A nanobody against an HPr family phosphocarrier protein

The starting design was a 116-residue nanobody set against a largely helical surface of an HPr family phosphocarrier protein from Bacillaceae. All structures and binding effects described here came from computation rather than measurement. Residues are numbered sequentially along each chain, not by an antibody convention.

Target sequence: MYEIISSDLKINKKLPITQIMALYQTVRNYDGNVYFLSNHKVIDAAKLSKLVSLMLTLNEKSSIKVVIEGQKVQNMINKVTNCCGTAAEKNQNNYKFYVNPTDTVQIL

Starting binder sequence: EVQLVESGGGQVETGGSLRLSCQASGSSSEIDDYAWFRQRPGKEREFVATIDVDDGDTTYGSSVKGRFTISRDNAKSTVYLQMNSLKPEDTAVYYCYAQTRSSYSWGQGTQVTVSS

Here is the predicted structure of the unmutated complex.
Amino acid sequence: MYEIISSDLKINKKLPITQIMALYQTVRNYDGNVYFLSNHKVIDAAKLSKLVSLMLTLNEKSSIKVVIEGQKVQNMINKVTNCCGTAAEKNQNNYKFYVNPTDTVQIL
Amino acid sequence: EVQLVESGGGQVETGGSLRLSCQASGSSSEIDDYAWFRQRPGKEREFVATIDVDDGDTTYGSSVKGRFTISRDNAKSTVYLQMNSLKPEDTAVYYCYAQTRSSYSWGQGTQVTVSS
Repeated sequence: MYEIISSDLKINKKLPITQIMALYQTVRNYDGNVYFLSNHKVIDAAKLSKLVSLMLTLNEKSSIKVVIEGQKVQNMINKVTNCCGTAAEKNQNNYKFYVNPTDTVQIL
Repeated sequence: EVQLVESGGGQVETGGSLRLSCQASGSSSEIDDYAWFRQRPGKEREFVATIDVDDGDTTYGSSVKGRFTISRDNAKSTVYLQMNSLKPEDTAVYYCYAQTRSSYSWGQGTQVTVSS
């Protein structure tokens, strides 16, 4: 029921602000958490200032990791990838975990 | 619901300054993030600045960084954009944006015109 998934995204070009805002809205409407991991930092994608700061500083051909925790995490990872459009491509390495309600799982 | 009303736009000469205000009403105590966007003539809407209501963290678009300052007054449910060293390319309609947990609102926009 409660799940965690991670995936690597390869950024091929900068995302336009319209796609960054679409990603932000997708995250804010999700009953769960979405994080980006870059340069040993964990970025909460639900914080607009953090998300925009990350996305504006990404170079072409950068790789970032997305971590999603909540319900229907495979559906959510697909939505995140779709918001990136042609600017990013999903790596094939998805890692999915199931978490008991009493367990604690740390992100990074 | 959150309603947003921008004000403070107008005409100013190159090198001048303006301060935009955006007053939030309705469920304004639930706002997590404010932002400013602008739409220049013939261009798509672009990001200008954002501020996190809780910790005050800010991010700016590269074309305005160092010239514009976003700030908030939580007691008045108001966000500001101080625009200094204005250039003709800053001429645009400026839009306020506010995000709550699951909802968002745009203002109607305020025109800023910077003359040569």

The binder's framework residues Phe37 and Phe47 covered a hydrophobic patch formed by target Ile17, Met21, Val52 and Leu56. In CDR1, Asp32 and Asp33 formed salt bridges with target Arg28. In CDR2, Asp52 and Asp57 paired with target Lys47 and Lys50, while Thr50 and Thr59 lay against target Ser49. CDR3 ran along the target helix bearing Met21, Tyr24, Gln25 and Arg28. Each variant was compared with the parent sequence, the best design up to that point, and every substitution was in the binder.

The binder carrying Gln99→Glu, Arg101→Glu and Tyr104→Asp, all in CDR3, was predicted to bind far less well than the parent sequence. Gln99 and Tyr104 had both contacted target Gln25, and Arg101 had hydrogen-bonded through its backbone to target Arg28 despite their like charges. Glu99 and Asp104 now formed salt bridges with Arg28, but Glu101 made no lasting contact. The pose shifted, and Asp32 lost its own bridge to Arg28. The new acids may have merely competed for an arginine that already had partners.

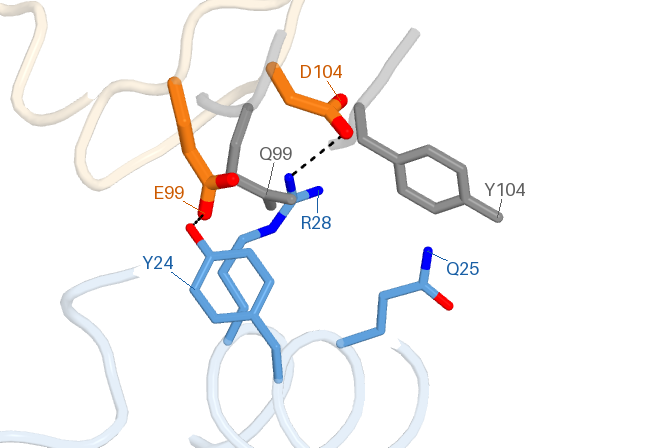
Gln99→Glu and Tyr104→Asp near target Tyr24, Gln25 and Arg28, with old side chains gray, new ones orange and target residues blue. Each close-up shows one of several predicted models, with close polar atoms joined by dashes; some don't hold up in repeat predictions, and the text doesn't count them.

Relative to the parent sequence, Tyr97→Glu with Tyr104→Ser made a much poorer predicted binder. Tyr97 had rested against target Met21 and hydrogen-bonded to Gln25, which Tyr104 also touched. The variant could not be placed reliably on the target, so its contacts were unknown. Exchanging both rings for smaller polar groups plausibly left this helix poorly covered.

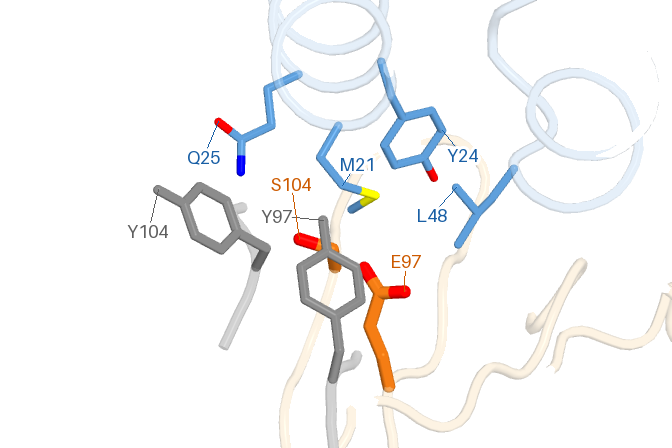
Tyr97→Glu and Tyr104→Ser with target Met21, Tyr24, Gln25 and Leu48.

For the variant with Tyr97→Glu and Arg101→Leu, binding was expected to be far weaker than the parent's. No dependable pose emerged. Leucine removed the like charge near target Arg28, but any relief was insufficient, perhaps because a carboxylate at 97 was ill suited to the nonpolar side chain of target Met21.

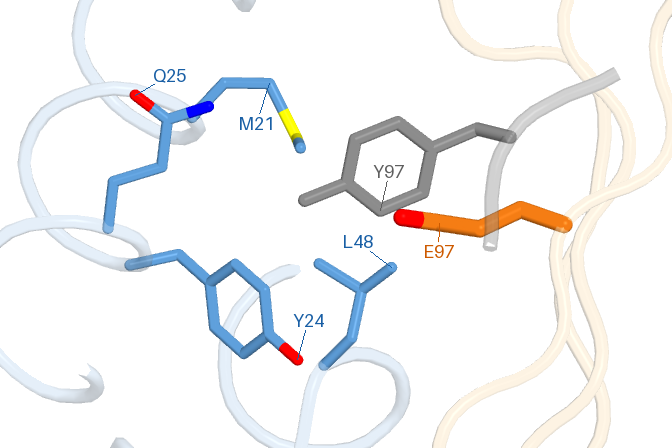
Tyr97→Glu with target Met21, Tyr24, Gln25 and Leu48.

When Thr59→Leu and Tyr97→Ile were made, the binder was predicted to bind much worse, and its position became uncertain. Thr59 had hydrogen-bonded to the backbone of target Ser49 while fitting against Val52 and Ser53. Leucine had no hydroxyl for that bond, and isoleucine lacked the flat ring of Tyr97. Either loss could have been responsible.

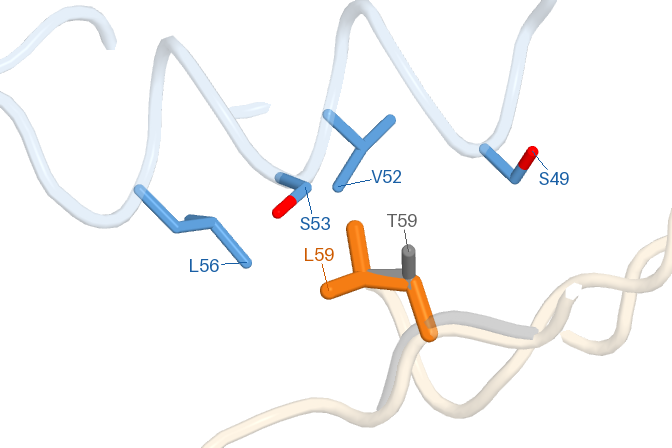
Thr59→Leu, laid onto the earlier design's pose, with target Ser49, Val52, Ser53 and Leu56.

With Ser29→Asp and Glu30→Asp in CDR1, predicted affinity stayed about level with that of the parent sequence, which was kept. Neither position made steady contact with the target before or after. Added negative charge apparently did little without a partner in reach.

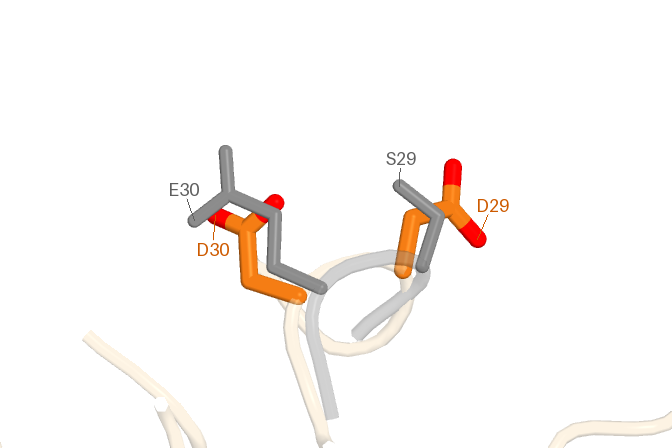
Ser29→Asp and Glu30→Asp, with no target residue close enough to be drawn.

The binder carrying Asp52→Glu and Tyr104→Asp fell far short of the parent in predicted binding and had no well-defined pose. Glutamate preserved the charge that had paired Asp52 with target Lys47, though on a longer arm, while aspartate removed the ring beside target Gln25. Altered reach or lost surface may have outweighed the favorable charges.

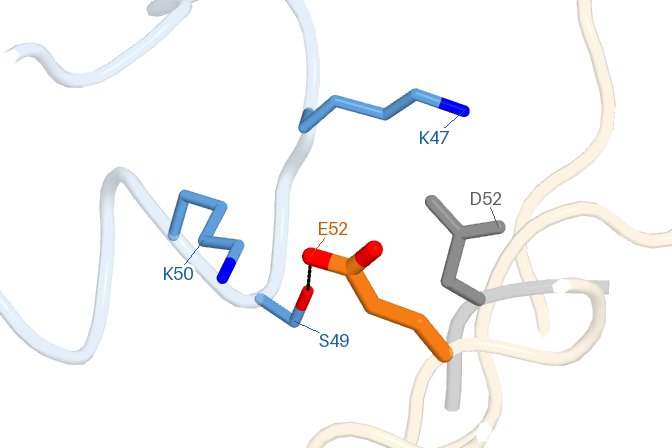
Asp52→Glu with target Lys47, Ser49 and Lys50.

Relative to the parent, Asp33→Phe with Arg101→Glu gave a far poorer binder in the predictions. Asp33 had hydrogen-bonded to target Tyr24, paired with Arg28 and touched Leu48. Phenylalanine could supply neither polar interaction, and an acid at 101 apparently did not compensate, although the pose was too uncertain to confirm this.

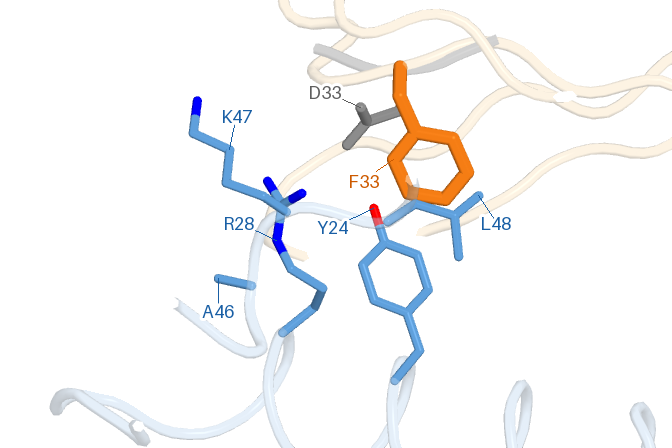
Asp33→Phe, laid onto the earlier design's pose, with target Tyr24, Arg28, Ala46, Lys47 and Leu48.

For the variant combining Asp52→Glu, Tyr97→Leu and Gln99→Leu, much weaker binding was expected. The model did not settle on a placement. Besides lengthening the partner of target Lys47, the substitutions removed the ring at 97 and the groups that had hydrogen-bonded to target Gln25. Hydrophobic bulk alone seemed a poor replacement on this partly polar helix.

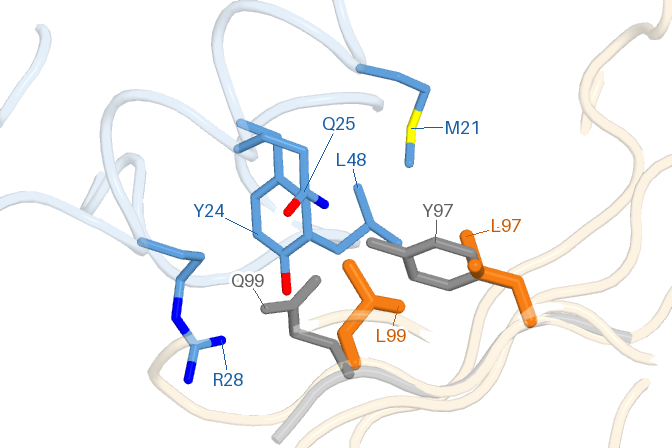
Gln99→Leu and Tyr97→Leu, laid onto the earlier design's pose, with target Met21, Tyr24, Gln25, Arg28 and Leu48.

Once Thr59→Trp and Tyr97→Arg were introduced, computed binding was far worse and no trustworthy complex was obtained. Tryptophan may have been too large for the threonine's place against target Ser49, Val52 and Ser53. Arginine, meanwhile, put a positive charge where a ring had met target Met21, on a surface that was already basic.

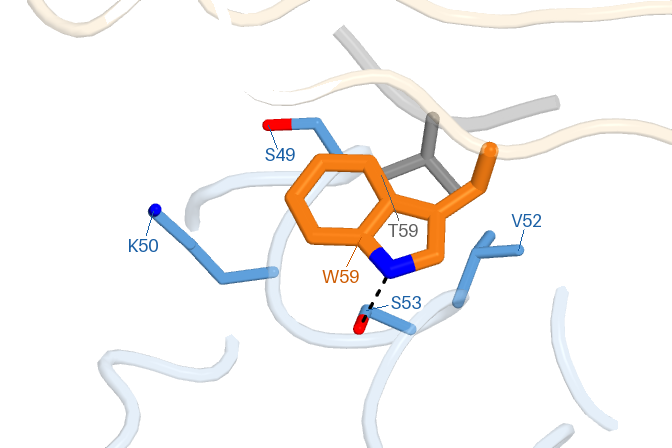
Thr59→Trp with target Ser49, Lys50, Val52 and Ser53.

With Asp33→Phe and Gln99→Glu, predicted affinity dropped steeply below the parent's, and the binding mode was unresolved. Both original residues had contacted target Tyr24 and Arg28. The pair effectively moved a negative charge from CDR1 to CDR3, and the result suggested that these sites were not interchangeable.

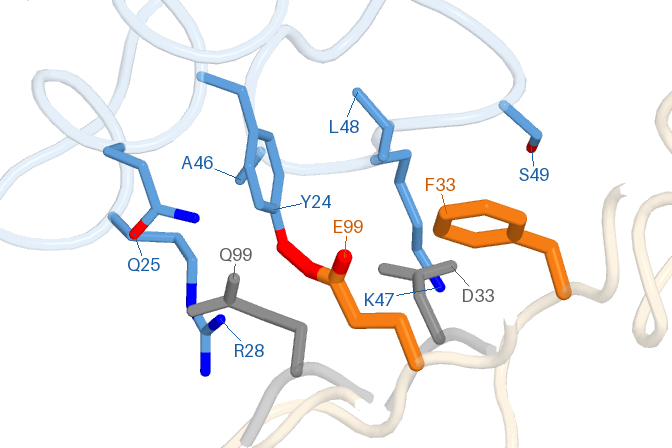
Gln99→Glu and Asp33→Phe with target Tyr24, Gln25, Arg28, Ala46, Lys47, Leu48 and Ser49.

The binder carrying Asp33→Lys, Gln99→Asn and Ser102→Lys was predicted to underperform the parent by a wide margin. Asp33 had paired with target Arg28, and Ser102 had grazed it, so both lysines probably faced repulsion. The shorter asparagine may also have lacked the reach of Gln99. No credible pose was available to distinguish these effects.

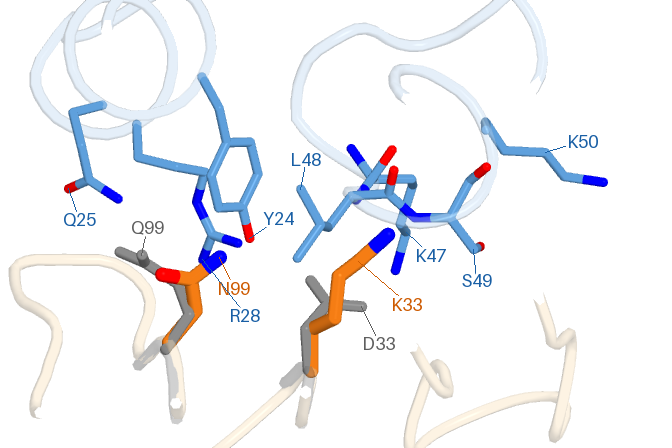
Asp33→Lys and Gln99→Asn, laid onto the earlier design's pose, with target Tyr24, Gln25, Arg28, Lys47, Leu48, Ser49 and Lys50.

Relative to the parent, Asp52→Tyr, Asp54→His and Asp57→Asn in CDR2 made a poorer predicted binder. Tyr52 lay against target Lys47 but could not form the former salt bridge. Asn57 kept the hydrogen bond to target Ser49 and lost the bridge to Lys50, while position 54 remained out of steady contact. The decline suggested that these lysines were better served by carboxylates than by neutral groups.

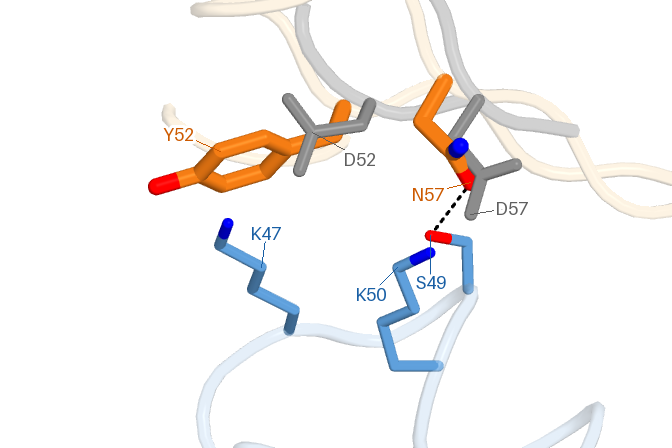
Asp57→Asn and Asp52→Tyr with target Lys47, Ser49 and Lys50.

For the variant with Asp52→Tyr and Tyr97→Leu, binding was expected to be far weaker, and the pose was indeterminate. The pair gave up both the charge facing target Lys47 and the ring against Met21. Because the preceding variant had held a pose with Tyr52, suspicion fell on Leu97, although the comparison did not isolate it.

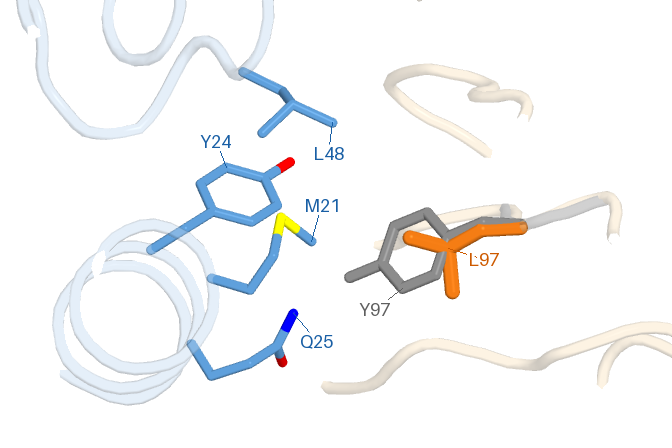
Tyr97→Leu, laid onto the earlier design's pose, with target Met21, Tyr24, Gln25 and Leu48.

When Asp54→Phe and Asp57→Glu were made, the binder was predicted to bind better, and this variant became the parent sequence. Glu57 kept the salt bridge to target Lys50 and hydrogen-bonded to Ser53 instead of Ser49. The pose shifted. Binder Asp32 and Asp33 left target Arg28 for Lys47, and Tyr97 now lay against target Tyr24 and Leu48, hydrogen-bonding to the former. The longer acid may have favored this arrangement, but a contribution from Phe54 could not be excluded, even though it made no steady contact.

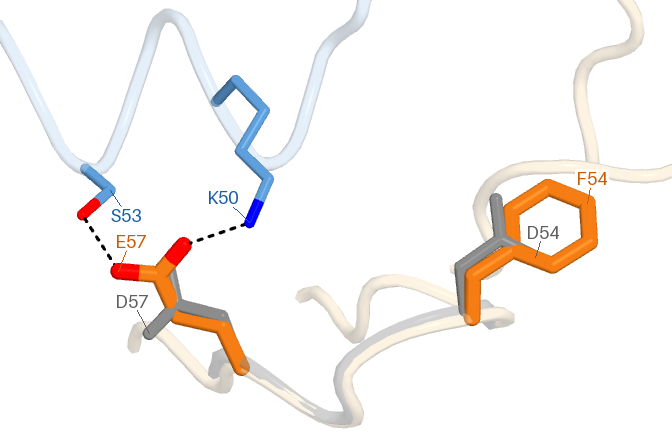
Asp57→Glu and Asp54→Phe with target Lys50 and Ser53, the old binder laid onto the new pose.

With Asp32→Trp and Tyr97→Ala, predicted affinity fell far below that of the new parent, and the binder could no longer be positioned with confidence. Asp32 had bonded to target Lys47 only through its backbone, though a bulky indole might have disturbed that loop. Alanine removed the ring against target Tyr24 and Leu48, probably leaving a gap.

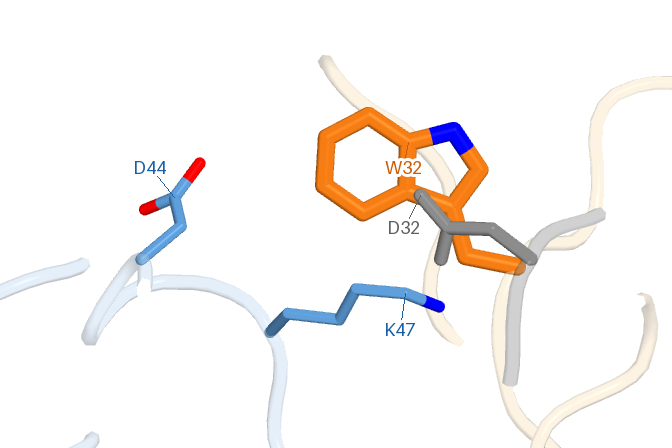
Asp32→Trp with target Asp44 and Lys47.

The binder carrying Asp32→Thr, Tyr97→Phe and Ser102→Val outperformed the parent in predicted binding and replaced it. Phe97 gave up the hydrogen bond to target Tyr24 but still fitted against Tyr24 and Leu48, suggesting that the ring mattered more than the hydroxyl. Thr32 lost the backbone bond and only brushed target Lys47, and Val102, like the serine, scarcely reached Arg28. Elsewhere, binder Tyr104 settled against target Tyr24 and Arg28, and the Arg101 backbone gained a hydrogen bond to Arg28. CDR3 seemed better seated, though no single substitution could be credited.

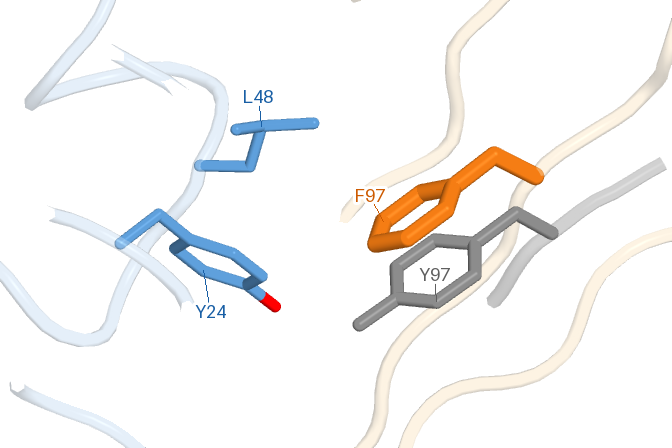
Tyr97→Phe with target Tyr24 and Leu48.

Relative to that parent, Ile51→Leu with Ser103→Trp made a better predicted binder, and both were carried forward. The contacts at these positions did not explain the gain: residue 51 remained at the fringe of target Ser49, and residue 103 kept its backbone hydrogen bond to Arg28. Framework Trp106 newly touched target Met21, so the benefit may have been indirect.

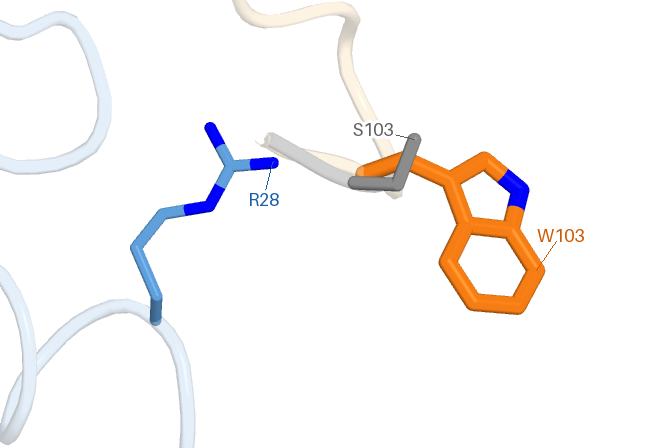
Ser103→Trp with target Arg28.

For the variant with Leu51→Tyr, Gln99→Asp and Tyr104→Phe, binding was expected to be far weaker than the parent's, and no reliable pose was found. Gln99 had been hydrogen-bonding to target Tyr24 and to the backbone of Ala46 and Leu48. Aspartate, shorter and unable to donate hydrogen bonds, was unlikely to sustain that network. Added bulk at 51 or loss of the Tyr104 hydroxyl, on the ring beside target Tyr24 and Arg28, could also have contributed.

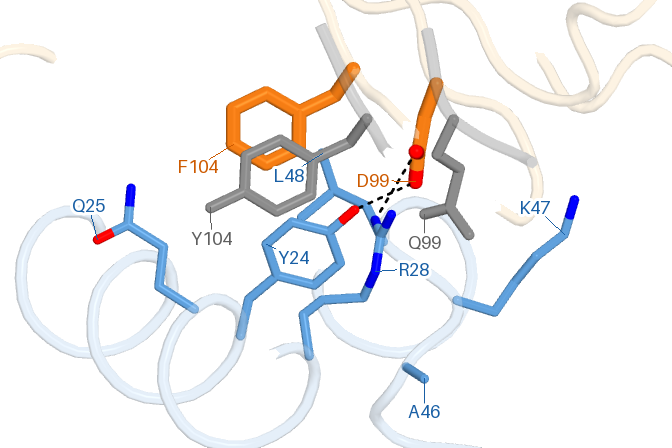
Gln99→Asp and Tyr104→Phe with target Tyr24, Gln25, Arg28, Ala46, Lys47 and Leu48.

The best design overall carried Asp32→Thr, Ile51→Leu, Asp54→Phe, Asp57→Glu, Tyr97→Phe, Ser102→Val and Ser103→Trp. It was predicted to bind far better than the starting design, with a confidently modelled interface.

Final binder sequence: EVQLVESGGGQVETGGSLRLSCQASGSSSEITDYAWFRQRPGKEREFVATLDVFDGETTYGSSVKGRFTISRDNAKSTVYLQMNSLKPEDTAVYYCFAQTRVWYSWGQGTQVTVSS

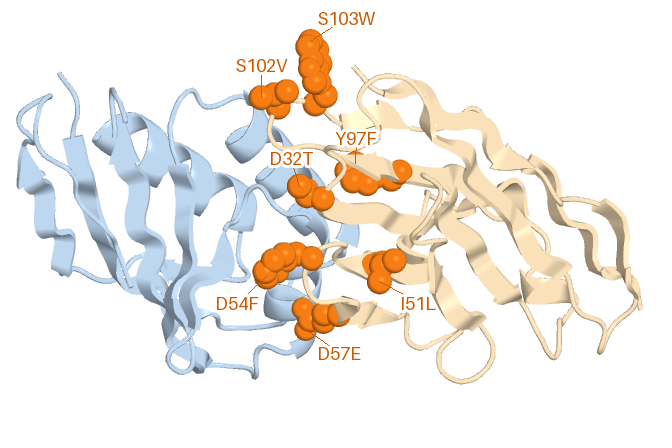
The whole final complex, with the target pale blue, the binder pale orange and side chains that differ from the start as orange spheres.

The predictions favored a binder that met the target's lysines with well-placed acids: Asp33 and Asp52 at Lys47, and Asp52, Asp55 and Glu57 at Lys50. Aromatic side chains covered the hydrophobic surface, with binder Phe37, Phe47 and Trp106 over target Ile17, Met21, Leu48, Val52 and Leu56, Phe97 against Tyr24 and Leu48, and Tyr104 against Tyr24 and Arg28. Binder Gln99 supplied a neutral amide to target Tyr24 and the nearby backbone. Target Arg28 was held by the CDR3 backbone at positions 100, 101 and 103, without a salt bridge.

The predictions disfavored variants with a nonaromatic residue at binder position 97, a replacement for Gln99 or Tyr104, extra acids in CDR3, a larger residue at 59, or loss of the acids at 33, 52 and 57. Because substitutions were always made in combination, these preferences remained inferences about each position.